Side-chain edits to an antibody Fv against an HTH iclR-type domain protein

The target is an HTH iclR-type domain-containing protein from Chloroflexota.

Target sequence: MAFWHSKQEERELMDQLIRQNPGIRPAELARLLGVHRATVLRRLPSMEEAGYLYSEDERGGLYPFKRIR

Starting Fv, with VH and VL each numbered sequentially: VH: EVQLVQSGAEVKKPGASVKVSCKASGYNFTSNHAHWVRQAPGQGLEWIGGINIALNIPKYRQKFQGRVTMTADTSTSTVYMELSSLRSEDTAVYYCARLTPSYDPDSDSYIMDVWGQGTLVTVSS VL: DVQVTQSPSSLSASVGDRVTITCRSSQSLLDDDGDNYLSWYLHKPGKAPQLLIYEASTRASGVPDRFSGSGSGTDFTLTISSLQPEDFATYYCMQLLHGPLTFGQGTKVEIK

All structures and outcomes described here are computed predictions, and none comes from an experiment.

1. VH I57E changes a CDR-H2 isoleucine that only grazes target Leu13. Predicted affinity is higher than for the starting Fv, and this variant becomes the template, the design on which further edits are made. Glu57 hydrogen bonds to target Trp4 and His5, whose ring NH groups suit a carboxylate. These bonds probably outweigh two losses, the VH His33 bond to the target Leu33 backbone and the VH Leu55 contact with target Leu17.

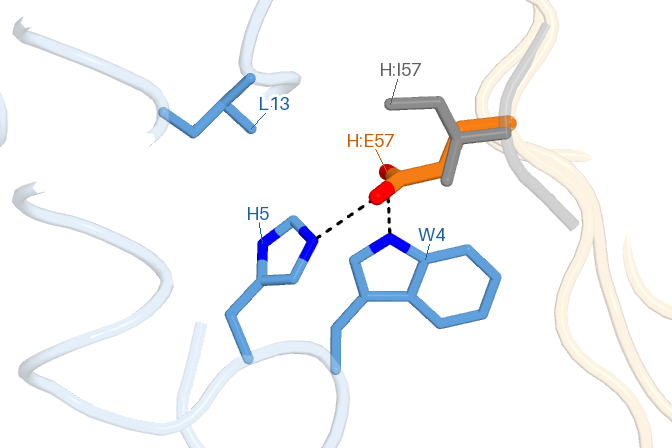
VH I57E with target Trp4, His5 and Leu13, showing the old side chain in gray, the new one in orange and the target in blue. Each close-up shows one of several predicted models, with close polar atoms joined by dashes; a bond that most other predictions lack is treated as absent in the text.

2. VH H33F/G50S is combined with VL L97I. VH His33 rests against target Trp4, VH Gly50 brushes it, and VL Leu97 shares a backbone hydrogen bond with target Phe3. The modelled interaction gets much weaker. VH Phe33 lies against target Gly34 instead, the backbone bond disappears, and VH His35 and Glu57 lose their hold on Trp4. Disturbed packing around Phe3 and Trp4 is the likely cost, though no edit can be singled out.

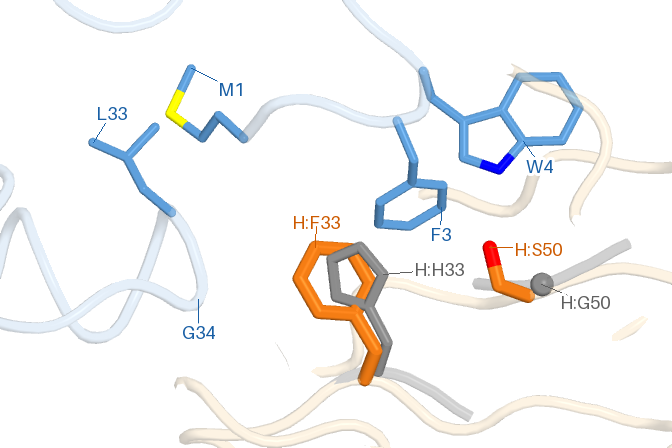
VH H33F/G50S with target Phe3, Trp4, Leu33 and Gly34.

3. VH H33I/D104L and VL L101I replace, respectively, a histidine against target Trp4, an aspartate at the edge of target His36 and a leucine against target Phe3. Together they are expected to reduce affinity sharply. No reliable bound structure emerges, so damage to the seat for the two aromatic rings is only a guess.

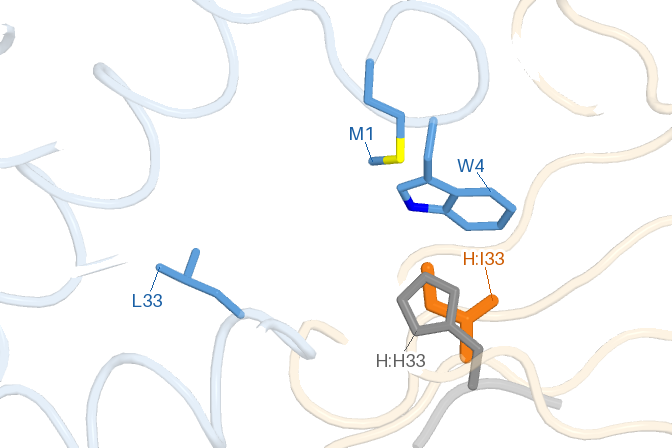
VH H33I with target Met1, Trp4 and Leu33.

4. VH D104K reverses the charge of the CDR-H3 residue that skirts target His36. The edit is computed to be unfavorable. Lys104 makes the same marginal contact, so contacts do not explain the result. A positive charge may be unwelcome near the surface that carries target Arg42 and Arg43.

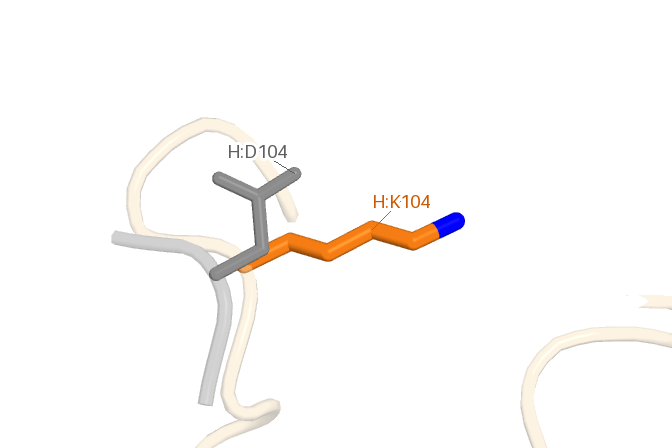
VH D104K, with no target residue near enough to draw.

5. VH E57L/P58Q/D108S alters two loops. Glu57 bonds to target Trp4 and His5, Pro58 grazes Trp4, and Asp108 hydrogen bonds to target Thr39 while forming salt bridges with target Arg42 and Arg43. Predicted affinity is far lower. Leu57 settles against target Leu13, Gln58 makes no lasting contact, and Ser108 keeps only a hydrogen bond to Arg42. Some of the starting Fv's contacts return, but they apparently cannot make up for both carboxylates.

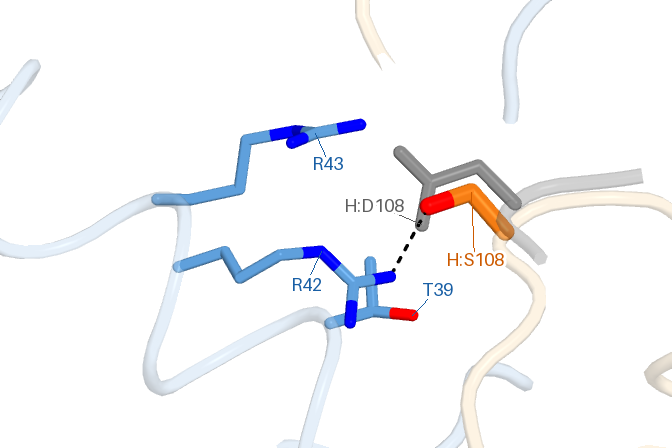
VH D108S with target Thr39, Arg42 and Arg43.

6. VH D108Q puts a longer, neutral amide in place of the aspartate that engages target Thr39, Arg42 and Arg43. This is expected to hurt. Gln108 leans on Thr39 and hydrogen bonds to Arg43, but both salt bridges are gone. As the edit stands alone, it suggests that this target helix prefers a negative charge to a merely polar partner.

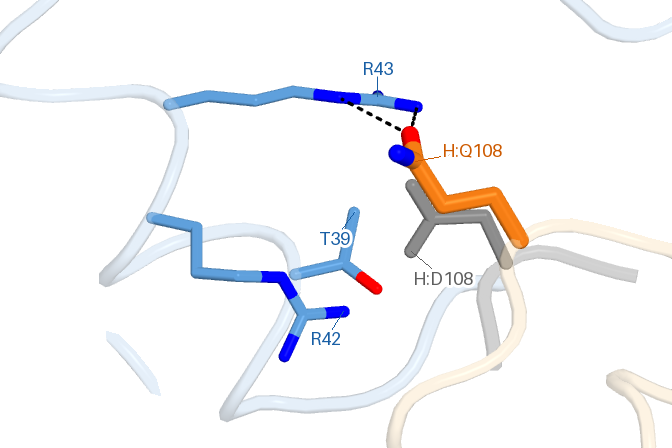
VH D108Q with target Thr39, Arg42 and Arg43.

7. VH S107N enlarges a CDR-H3 serine in light contact with target His36, Thr39 and Arg42. The modelled interaction becomes much weaker. Asn107 still brushes His36 and Arg42, and so small a change in contacts does not account for the drop. Serine may support the loop shape that positions VH Asp108.

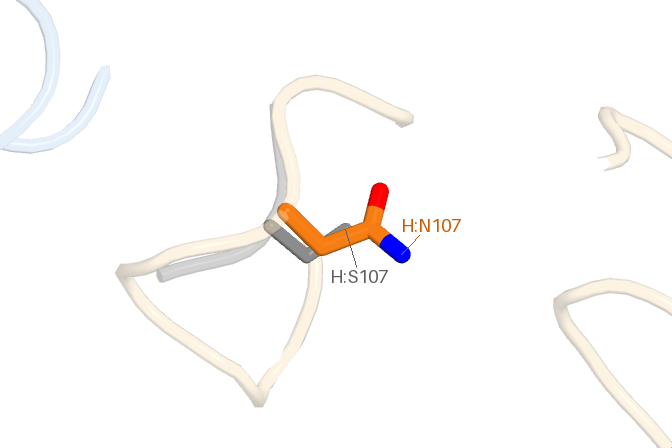
VH S107N, with no target residue within drawing range.

8. VH K59D replaces a CDR-H2 lysine that lies along target Trp4 and hydrogen bonds to its backbone. Predicted affinity falls steeply. Asp59 touches target Met1 and makes its own hydrogen bond to Trp4, but VH His33, His35 and Glu57 all lose their interactions with that tryptophan. A short acid probably cannot reproduce lysine's long packing surface, and it cannot donate a bond to a backbone carbonyl.

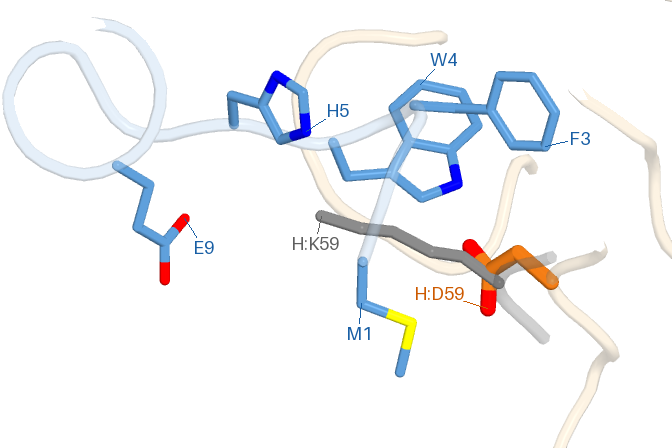
VH K59D with target Met1, Phe3, Trp4, His5 and Glu9.

9. VH P105Q changes a CDR-H3 proline that sits against target His36 and bonds through its backbone to target Arg42. The edit is expected to reduce affinity. Gln105 keeps both interactions, which leaves the loss unexplained by contacts. Proline restricts the backbone, so glutamine may make the loop more flexible and costlier to order.

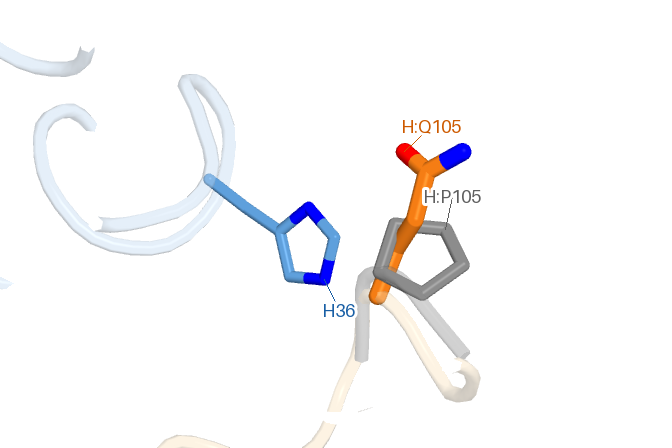
VH P105Q beside target His36.

10. In VH T30R/K59W/P101T, the residues replaced are Thr30, which hydrogen bonds to target Arg31, Lys59, which holds target Trp4, and Pro101, which covers target Val35 and His36. The set is computed to be strongly unfavorable. The complex is too uncertain for new contacts to be read. Repulsion from Arg31, crowding at Trp4 and lost proline packing are all possible causes.

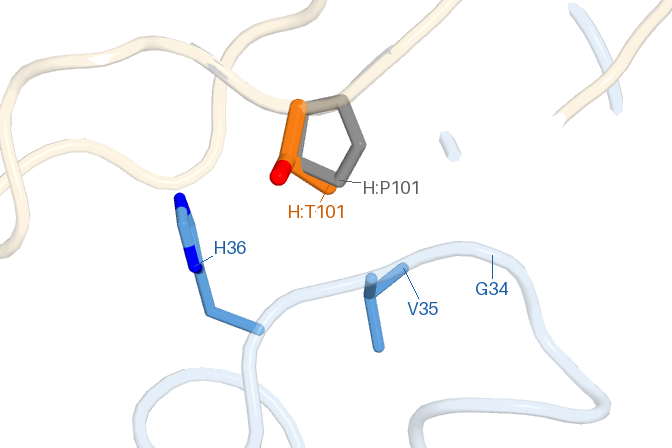
VH P101T, overlaid on the template's pose, with target Gly34, Val35 and His36.

11. VH H35L/L55Y comes with VL L96F. VH His35 contacts target Phe3 and Trp4, VH Leu55 nestles against target Leu13 and Leu32, and VL Leu96 just reaches Phe3. Predicted affinity is much lower. The Fv cannot be placed on the target with confidence. The two new aromatic rings may be too bulky, but their effects cannot be separated from the loss of His35.

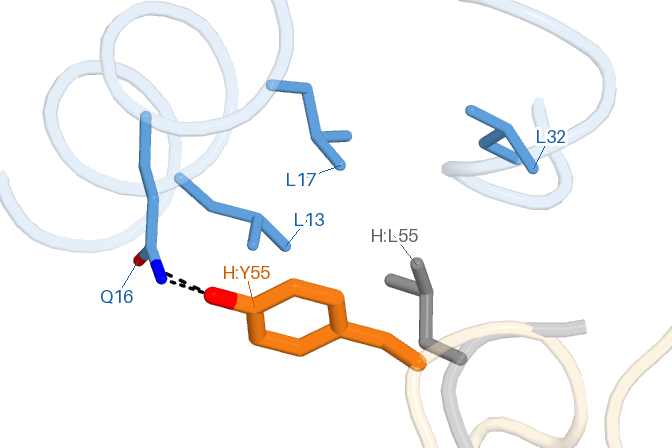
VH L55Y with target Leu13, Gln16, Leu17 and Leu32.

12. VH H35Y/L55K edits the same two VH positions, while VL D32Q replaces the salt-bridge partner of target Lys7. This combination is expected to hurt considerably. No dependable binding geometry results. On chemical grounds, tyrosine could crowd target Phe3 and Trp4, lysine brings charge to a leucine patch, and glutamine gives up an ion pair.

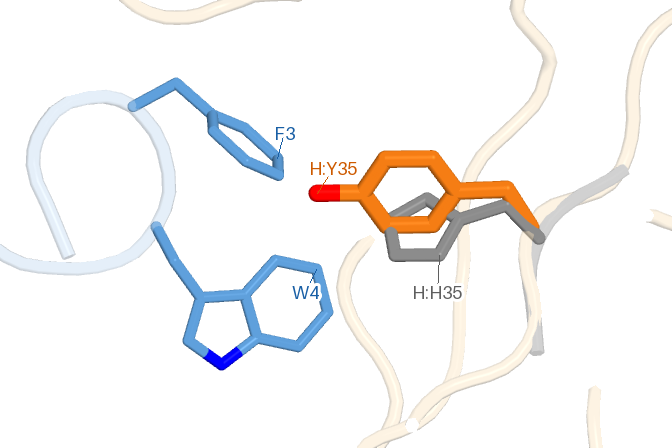
VH H35Y, overlaid on the template's pose, with target Phe3 and Trp4.

13. VH K59F/Y110W is paired with VL G99P. VH Lys59 holds target Trp4, VH Tyr110 rests on target Met1, and VL Gly99 grazes target Phe3. The modelled interaction weakens greatly. Phe59 now meets Phe3, Trp110 spreads over target Phe3, Gly34 and Val35, and Pro99 meets Trp4. That tryptophan trades VH His33, His35 and Glu57 for VH Trp47 and CDR-L3, which suggests that added hydrophobic contact is a poor substitute for its original seat.

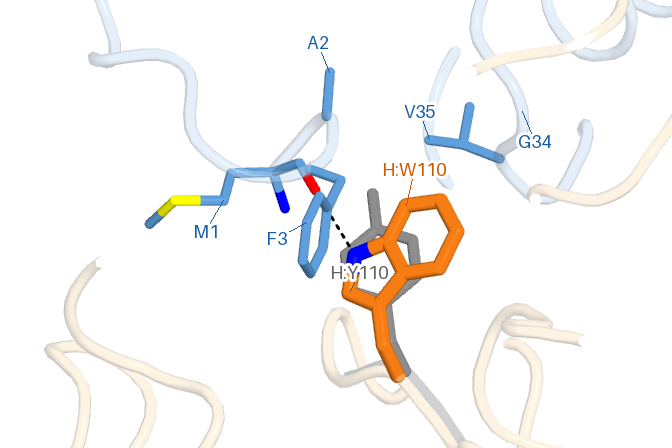
VH Y110W with target Met1, Phe3, Gly34 and Val35.

14. VL G99M adds a side chain to the CDR-L3 glycine that lightly touches target Phe3. Predicted affinity is essentially unchanged, and the template still carries only VH I57E. Met99 lies against target Phe3 and Trp4. There seems to be room here, though the cost of ordering a flexible side chain may cancel the extra packing.

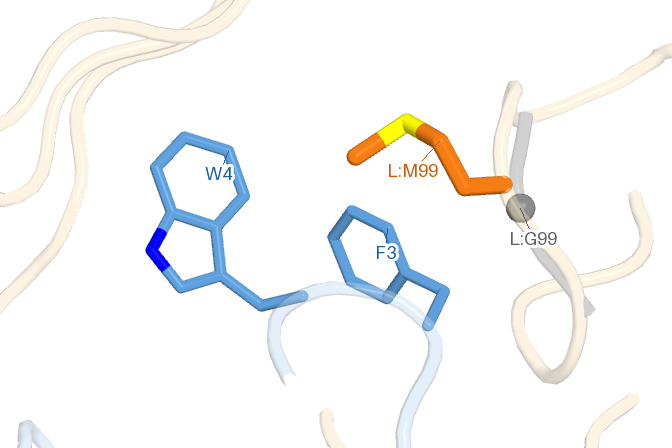
VL G99M with target Phe3 and Trp4.

15. VH N28T/S109A/Y110D changes two residues with no lasting target contact, along with the tyrosine that rests on target Met1. The result is computed to be about neutral, and the edits are not kept. Thr28 and Ala109 stay clear of the target, while Asp110 retains the Met1 contact and VH Leu99 joins it. The aromatic ring at VH 110 appears dispensable in this setting.

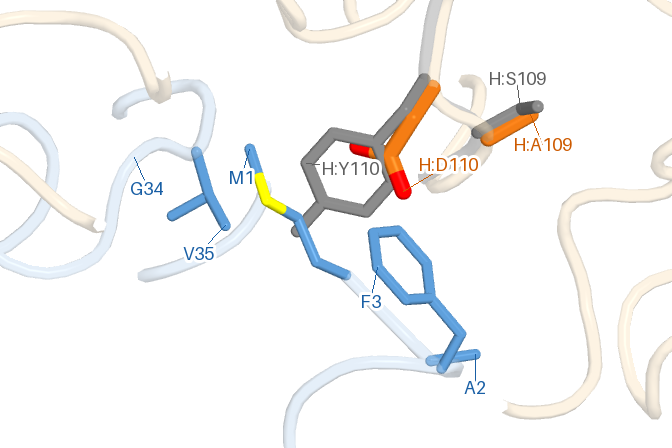
VH S109A/Y110D with target Met1, Phe3, Gly34 and Val35.

16. VH N28D/D104N is combined with VL D33E. Of the old residues, only VH Asp104 reaches the target, brushing His36. The set is expected to enhance affinity, and it becomes the template. VH Asp28 now just reaches target Arg31, VH Asn104 still brushes His36, and VL Glu33 has no steady partner. Attraction between Asp28 and Arg31 is plausible, but these faint contacts neither explain the gain nor assign it to one edit.

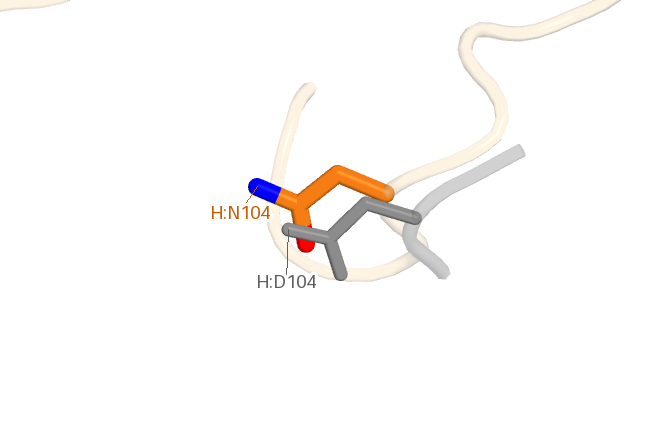
VH D104N, with no target residue close enough to show.

17. VH Y110F removes the hydroxyl from a tyrosine that, in this template, only skims target Phe3, Leu33, Gly34 and Val35. The modelled interaction is about as strong as before, so tyrosine stays. Phe110 settles against target Met1 and Val35. Together with the neutral variant containing Y110D, this suggests that the position contributes little.

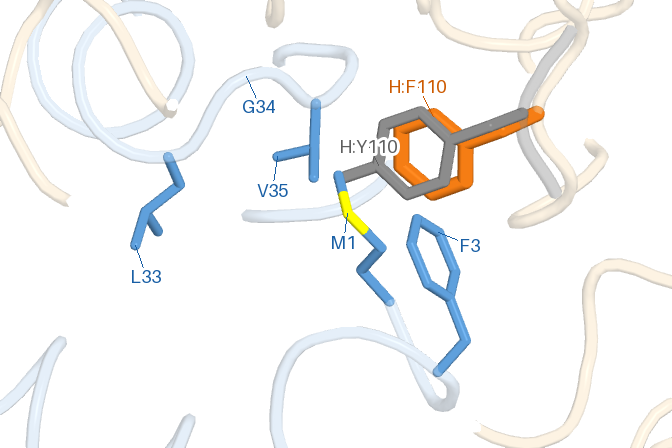
VH Y110F with target Met1, Phe3, Leu33, Gly34 and Val35.

The best design overall is variant 16, which carries VH N28D/I57E/D104N and VL D33E. Its predicted affinity is far higher than that of the starting Fv, and its interface is modelled with moderate confidence.

Final Fv: VH: EVQLVQSGAEVKKPGASVKVSCKASGYDFTSNHAHWVRQAPGQGLEWIGGINIALNEPKYRQKFQGRVTMTADTSTSTVYMELSSLRSEDTAVYYCARLTPSYNPDSDSYIMDVWGQGTLVTVSS VL: DVQVTQSPSSLSASVGDRVTITCRSSQSLLDDEGDNYLSWYLHKPGKAPQLLIYEASTRASGVPDRFSGSGSGTDFTLTISSLQPEDFATYYCMQLLHGPLTFGQGTKVEIK

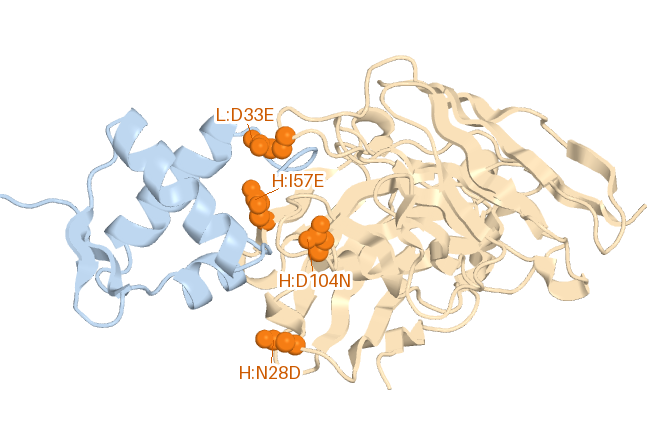
The whole final complex, with the target in pale blue, the Fv in pale orange and the side chains that differ from the start as orange spheres.

The predictions favor a binder that cradles target Phe3 and Trp4. Phe3 takes aliphatic partners, VH Leu99 and VL Leu101, and a backbone bond with VL Leu97. Trp4 is best served by a partly polar site, with histidines at VH 33 and 35, lysine at VH 59 and a glutamate at VH 57 that also reaches target His5. Nearby, nonpolar VH Ala54 and Leu55 cover the patch formed by target Leu13 and Leu32.

They also favor acids facing the target's basic residues, most clearly VH Asp108 against Arg42 and Arg43. VL Asp32 at target Lys7 and VH Asp28 near target Arg31 fit this pattern, though neither is tested alone. In CDR-H3, proline at VH 105 and serine at VH 107 are preferred, and VH Pro101 covers target Val35 and His36.

The changes to avoid, on these predictions, are neutralizing VH 108, placing a positive charge at VH 104 or an acid at VH 59, and any set of edits that parts target Trp4 from its histidine partners. VH 110 and VL 99 tolerate some variation, but extra hydrophobic contact there brings no computed gain.